# Mutating a nanobody against a helical face of a TACK group protein

The nanobody covered a helical surface where hydrophobic side chains lay among charged ones. That surface belongs to a tetrapyrrole biosynthesis glutamyl-tRNA reductase dimerisation domain-containing protein from the TACK group.

Target: MLIIQCISVQQTLLKEIEESRTWIDREKEETTYKRDLQKRIELINWVLENMKNPDIQPCPLIESKMNEIIDKINQTDSILKADKLHSELRILDWILYQVCINEK

Starting nanobody: QVQLQESGGGLVQAGGSLRLSCAASGSTSSIHYAGWYRQAPGKEREFVAAIYINGLTVYADSVKGRFTISRDNAKNTVYLQMNSLKPEDTAVYYCAVQHALNRFYEYWGQGTQVTVSS

The two are predicted to dock like this:
């Protein structure tokens, strides 16, 4: 992995974490919006931690996580649980784009 | 700004087929996430199908095997092929897309009516 390309992606991901933290700090109640922002931070941090390991290929990792979530959606009857899982997929889809598709 | 134009709705007899289209304009970037939702009178909007940037698809249990979501990135258009239609599929269908440059924001179409008669 080229260090210059990694730095650009890392900066984009870190910027999204910082902005999500700012919005979380403004949200005084435990809302669905606040929980979505917390999940964004959680998933982005998960990807950043795995990218520190040179033996891990981040694109297959992210895609595998998306497949796990799709399986969970297919197994649940709960509308509320399914909505949360769909939100996680949209977050991972954005991360997959940043890490694996968006080339400078 | 992304603008969505939905088409393909209408009246069809049970057992019939329709193909919905959702064309995106006003942006040169590829559609990231695309989804179809529907809302019947007196009911909450419900998920129908989604397609992600890597081609993965997800379907509601009520439409699996009957509906197929697809995408033509060259045309910035998302399709929903609806086969074996039932009166229970009667609803306003909305497409929603997430543009790659937007921070998880979704854009929604105005909706297209699908009516399935007995």
């Amino acid at each position: 992995m080229l260090i210059i390309q990694c730095i650009s992606v890392q900066q984009t991901l870190l910027k999204e974490i910082e902005e999500s933290r700012t919005w979380i700090d403004r949200e005084k109640e435990e809302t669905t919006y606040k929980r979505d922002l917390q999940k964004r931070i959680e998933l982005i941090n998960w990807v950043l931690e795995n990218m520190k390991n040179p033996d891990i290929q981040p694109c297959p990792l992210i895609e595998s996580k998306m497949n796990e979530i799709i399986d969970k959606i297919n197994q649940t009857d709960s509308i509320l649980k399914a909505d949360k899982l769909h939100s996680e997929l949209r977050i991972l889809d954005w991360i997959l784009y940043q890490v694996c598709i968006n080339e400078k | 700004q992304v603008q969505l134009q939905e088409s393909g709705g209408g009246l069809v007899q049970a057992g019939g087929s329709l193909r919905l289209s959702c064309a995106a304009s006003g942006s040169t970037s590829s559609i990231h996430y695309a989804g179809w939702y529907r809302q019947a009178p007196g009911k909450e909007r419900e998920f129908v199908a989604a397609i992600y940037i890597n081609g993965l698809t997800v379907y509601a249990d009520s439409v699996k095997g009957r509906f197929t979501i697809s995408r033509d990135n060259a045309k910035n258009t998302v399709y929903l092929q609806m086969n074996s239609l039932k009166p229970e599929d009667t609803a306003v269908y909305y497409c929603a897309v997430q543009h790659a440059l937007n921070r998880f924001y979704e854009y929604w179409g105005q909706g297209t009516q699908v009516t399935v008669s007995s």

The structures were modelled, so read every effect on binding as a prediction rather than a measurement. All mutations were in the nanobody, numbered sequentially rather than by an antibody scheme.

## Round 1: Leu56Gly and Phe104Tyr

This pair was a predicted setback. In CDR2, Leu56 had rested against target Met66, Asn67 and Ile70, whereas glycine only grazed Ile70. In CDR3, position 104 left target Arg40 and just brushed target Tyr33. Either loss could have mattered.

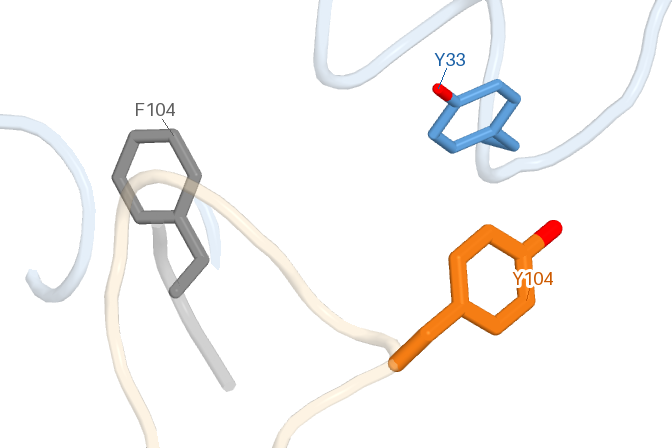
Phe104Tyr near target Tyr33, with the old side chain gray, the new one orange and the target blue. Dashes in these pictures mark polar contacts in a single prediction; the description keeps to bonds found in a majority of the models.

## Round 2: Asn54Asp

Modelling placed Asn54Asp far below the starting design. CDR2's Asn54 had touched target Leu96, but the variant could not be positioned reliably. A negative charge near target Glu63 may have been unwelcome.

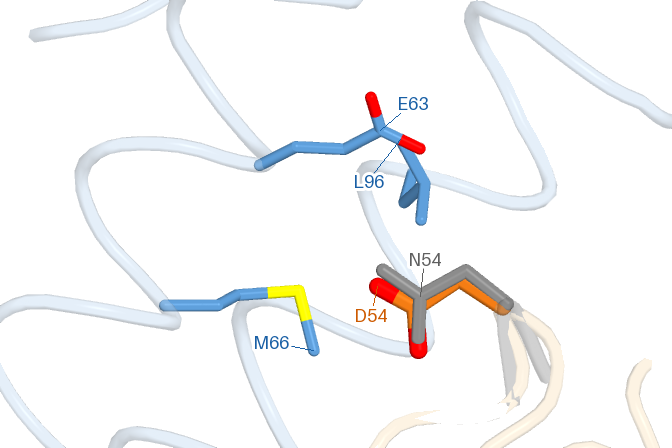
Asn54Asp with target Glu63, Met66 and Leu96.

## Round 3: Tyr33Phe and Ile53Arg

With these mutations, predicted affinity worsened. CDR1's position 33 still leaned on target Arg90. CDR2's Arg53 kept the backbone hydrogen bond to target Asp93 but traded packing against Asp93 and Ile101 for Tyr97, possibly a poorer fit.

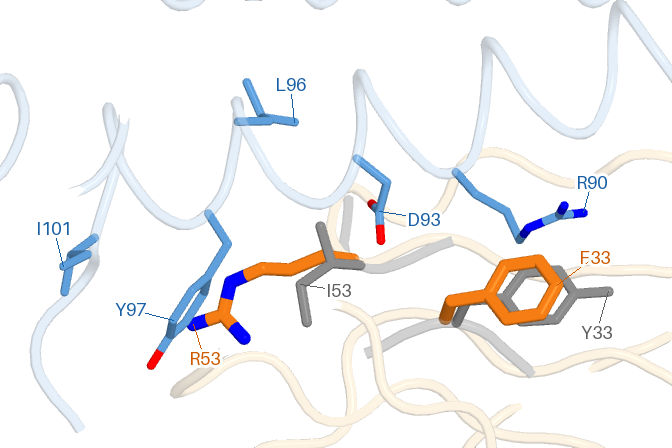
Ile53Arg and Tyr33Phe with target Arg90, Asp93, Tyr97 and Ile101.

## Round 4: His32Ala and Leu56His

Modelled binding was far weaker than in the starting design. CDR1's His32 had hydrogen-bonded to target Asp93 and nestled against Trp94 and Tyr97. Alanine removed that ring while position 56 became more polar, but no trustworthy complex emerged to separate the effects.

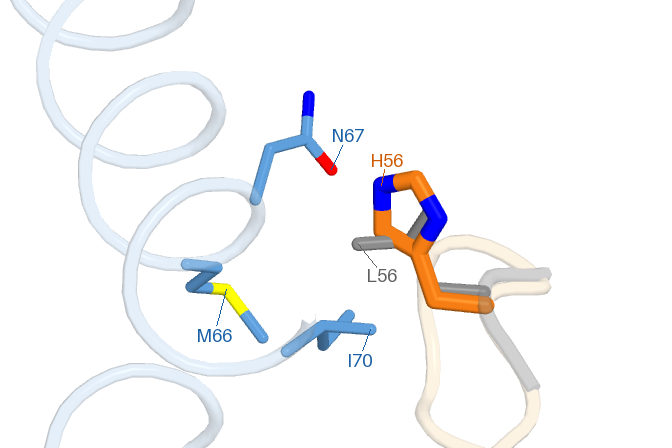
Leu56His with target Met66, Asn67 and Ile70.

## Round 5: Asn54Leu and Leu56Phe

This combination was likely a large setback. The original residues had covered target Leu96, Met66, Asn67 and Ile70. Extra hydrophobic bulk may have crowded that patch, although the variant's placement was too uncertain to tell.

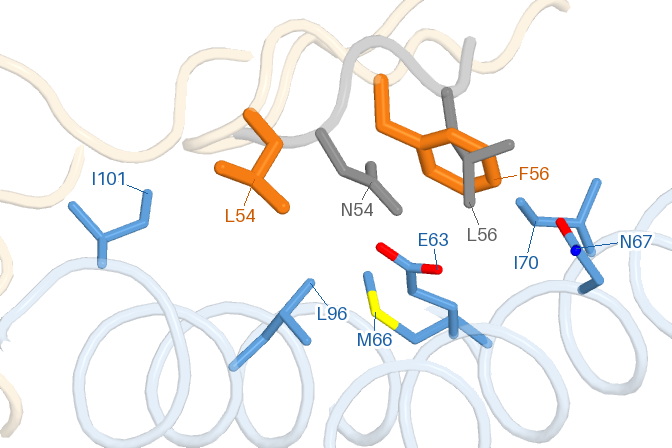
Leu56Phe and Asn54Leu with target Glu63, Met66, Ile70 and Leu96.

## Round 6: Tyr59Met and Phe104Leu

The prediction put this pair about level with the starting design, which was retained. CDR2's position 59 lost its faint contact with target Asn74. Leu104 lay against target Arg40, Ile91 and Trp94, with backbone hydrogen bonds to Glu16 and Arg40. Meanwhile, nanobody Leu56 slipped off target Met66 and Asn67, so gains and losses may have cancelled.

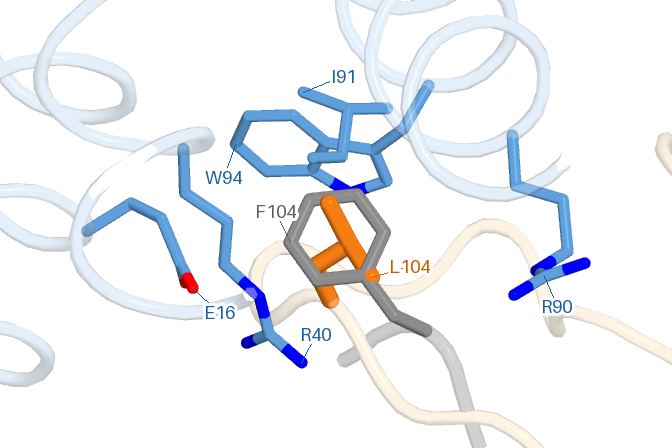
Phe104Leu with target Glu16, Arg40, Ile91 and Trp94.

## Round 7: Tyr52Phe

Predicted affinity improved with Tyr52Phe, making this the best design so far and the base for subsequent mutations. The CDR2 ring stayed against target Met66, Leu89 and Asp93 but left Arg90. Nanobody Asn54 gained a hydrogen bond to target Glu63, nanobody Ile53 reached target Leu96, and nanobody Tyr33 gained a backbone hydrogen bond to target Asp93. Dropping the hydroxyl probably let the loop settle better on this partly hydrophobic patch.

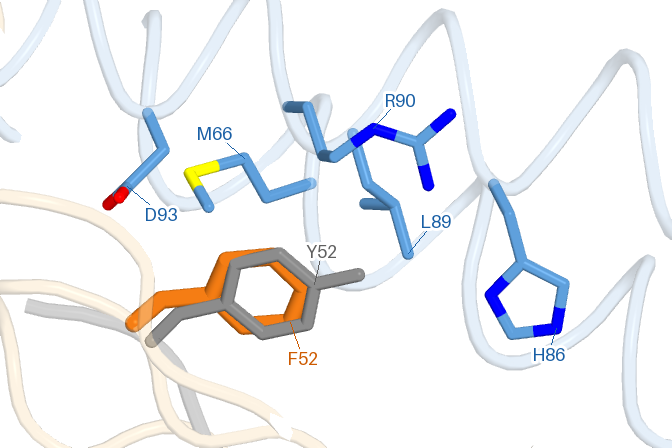
Tyr52Phe with target Met66, Leu89, Arg90 and Asp93.

## Round 8: Ile53Val

The Ile53Val variant was expected to bind far more weakly than the best design so far. Valine kept the backbone hydrogen bond to target Asp93 and still met Asp93, Leu96 and Ile101, so the contacts did not explain the drop.

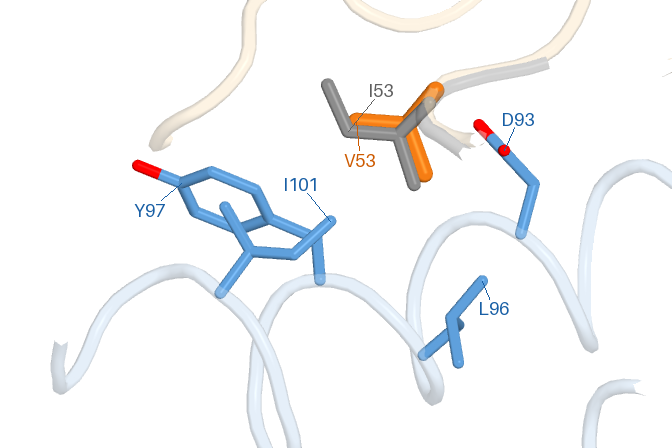
Ile53Val with target Asp93, Leu96 and Ile101.

## Round 9: Ala100Ser

Ala100Ser was likely a step backward. This CDR3 position remained against target Tyr97 but lost its backbone hydrogen bond to target Trp94. A hydroxyl beside those aromatic rings may have nudged the loop.

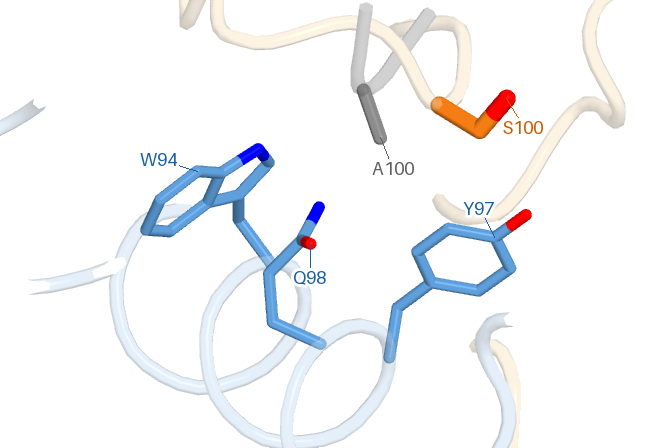
Ala100Ser with target Trp94, Tyr97 and Gln98.

## Round 10: Leu56Val

Modelling ranked Leu56Val far below the best design so far. Leucine had spanned target Met66, Asn67 and Ile70, while valine scarcely reached Ile70. Hydrophobicity without leucine's length and shape was apparently insufficient.

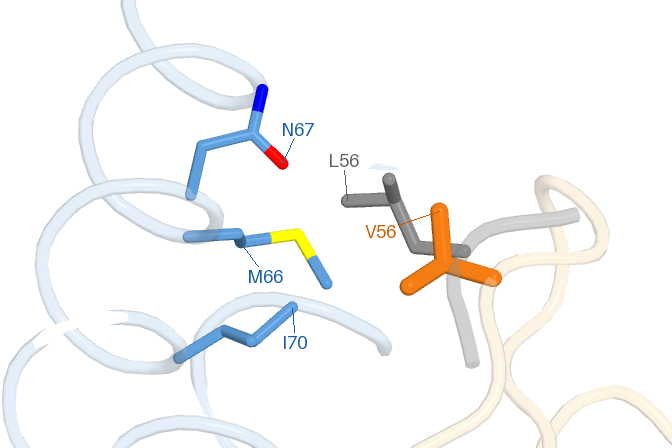
Leu56Val with target Met66, Asn67 and Ile70.

## Round 11: Tyr33Arg and Arg103Gly

Computed affinity fell with this pair. Arg33 brought a positive charge close to target Arg90, and CDR3's Gly103 gave up a salt bridge to target Glu16. Nanobody Glu106 also lost its bridge to target Arg90, suggesting an electrostatic cost.

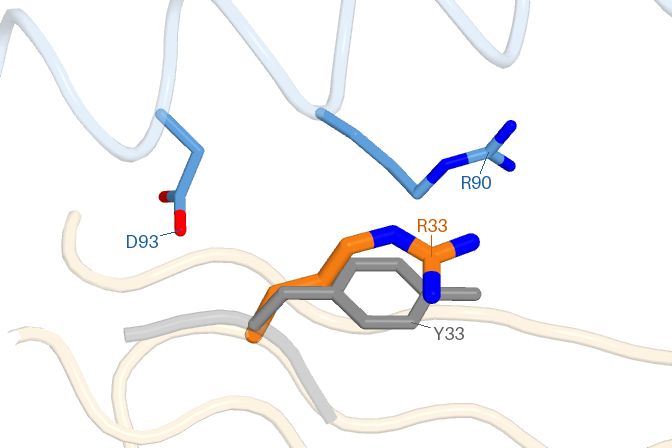
Tyr33Arg with target Arg90 and Asp93.

## Round 12: Val58Asn

With Val58Asn, predicted binding was much weaker than in the best design so far. CDR2's valine had contacted target Ile70 and His86. Asparagine hydrogen-bonded to that histidine but lost the isoleucine, apparently a poor exchange for hydrophobic contact.

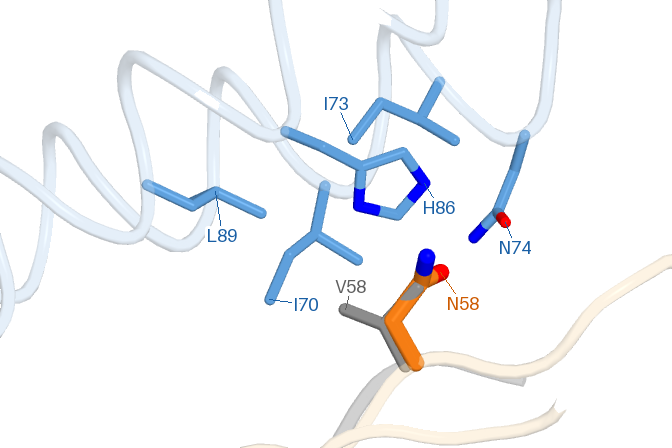
Val58Asn with target Ile70, Ile73 and His86.

## Round 13: Asn54Ile

Asn54Ile was a large predicted setback. Isoleucine retained target Leu96, reached Ile101 and made a backbone hydrogen bond to Asp93, but lost the hydrogen bond to Glu63. Nanobody Phe52 also left target Met66. Together with the aspartate and leucine variants, this suggested a preference for a neutral, polar side chain.

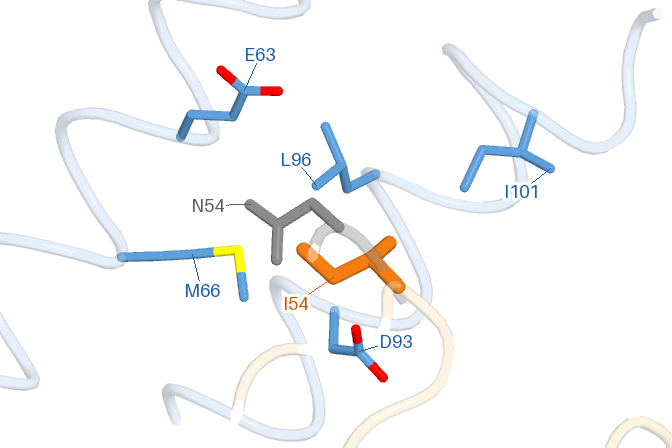
Asn54Ile with target Glu63, Asp93, Leu96 and Ile101.

## Round 14: Tyr33Arg

On its own, Tyr33Arg was computed to fall far below the best design so far. Arginine lay against target Arg90 and Asp93 without the earlier backbone hydrogen bond to the latter. It probably suited this spot beside another arginine poorly, though the contacts did not explain why round 11's pair suffered less.

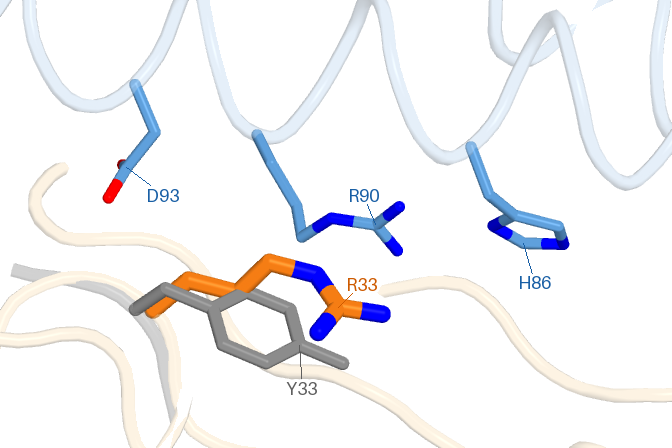
Tyr33Arg with target His86, Arg90 and Asp93.

## Round 15: Phe52Ile and Leu56Thr

Predicted affinity dropped sharply with these mutations. Ile52 kept only target Leu89, and Thr56 only target Ile70. Both smaller side chains lost target Met66, plausibly leaving the patch underfilled.

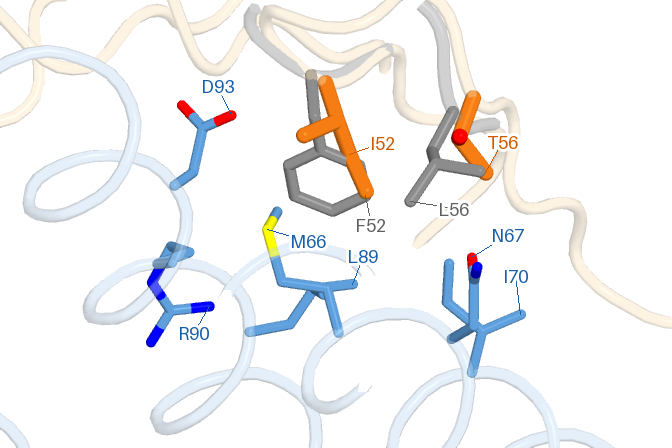
Phe52Ile and Leu56Thr with target Met66, Ile70 and Leu89.

## Round 16: Gln98Glu and Glu106Asp

This variant was predicted to bind more strongly than the best design so far, and both CDR3 mutations were carried forward. Nanobody Gln98 had simply touched target Arg90. Glu98 added a salt bridge to it, while Asp106 preserved the existing one. Nanobody Tyr33 also gained a hydrogen bond to target His86. Two carboxylates around one arginine plausibly helped, but neither mutation was tested alone.

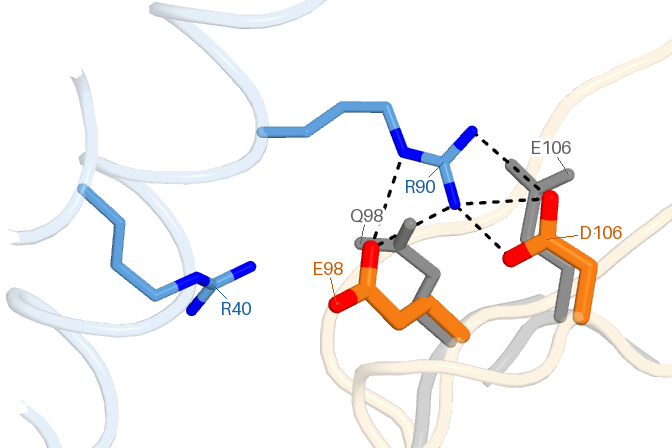
Gln98Glu and Glu106Asp with target Arg40 and Arg90.

## Round 17: Phe52Asn and Val58Ile

This pair was likely a major setback against the updated design. Phe52 had covered target Met66, Leu89, Arg90 and Asp93, and nanobody Val58 had met target Ile70 and Ile73. The variant found no dependable placement. Losing the ring was a plausible cause, but Val58Ile may have contributed.

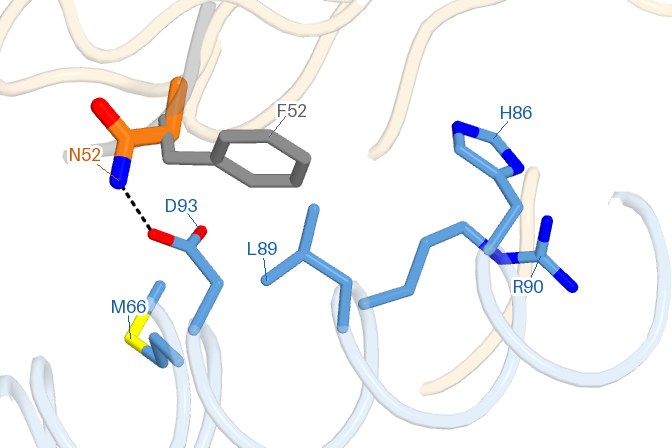
Phe52Asn with target Met66, Leu89, Arg90 and Asp93.

## The resulting design

The overall best carried Tyr52Phe, Gln98Glu and Glu106Asp. It was predicted to bind far better than the start, with a confidently modelled interface.

Final nanobody: QVQLQESGGGLVQAGGSLRLSCAASGSTSSIHYAGWYRQAPGKEREFVAAIFINGLTVYADSVKGRFTISRDNAKNTVYLQMNSLKPEDTAVYYCAVEHALNRFYDYWGQGTQVTVSS

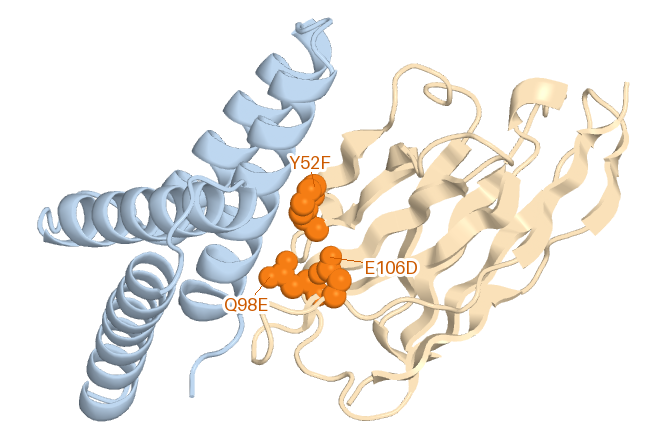
The final complex, with the target pale blue, the nanobody pale orange and the mutated side chains as orange spheres.

## What this target wants from a binder

The predictions favored a closely fitted, mostly hydrophobic CDR2. Nanobody Phe52, Ile53, Leu56 and Val58 covered target Met66, Ile70, Ile73, Leu89, Leu96 and Ile101, while the nanobody's neutral Asn54 hydrogen-bonded to target Glu63.

Around target Arg90, they favored acidic side chains at nanobody positions 98 and 106, with tyrosine at 33. The best design also kept its His32 and small Ala100 against target Trp94 and Tyr97, and its Arg103 paired with target Glu16 and Glu19. Target Asp93 received hydrogen bonds from nanobody His32 and Ile53, the latter through the backbone.

In the nanobody, the predictions argued against shortening Ile53 or Leu56, making positions 58 or 100 polar, putting an acidic or hydrophobic residue at 54, or placing arginine at 33. Removing the ring at 52 also fared badly, though it was only tried alongside other mutations.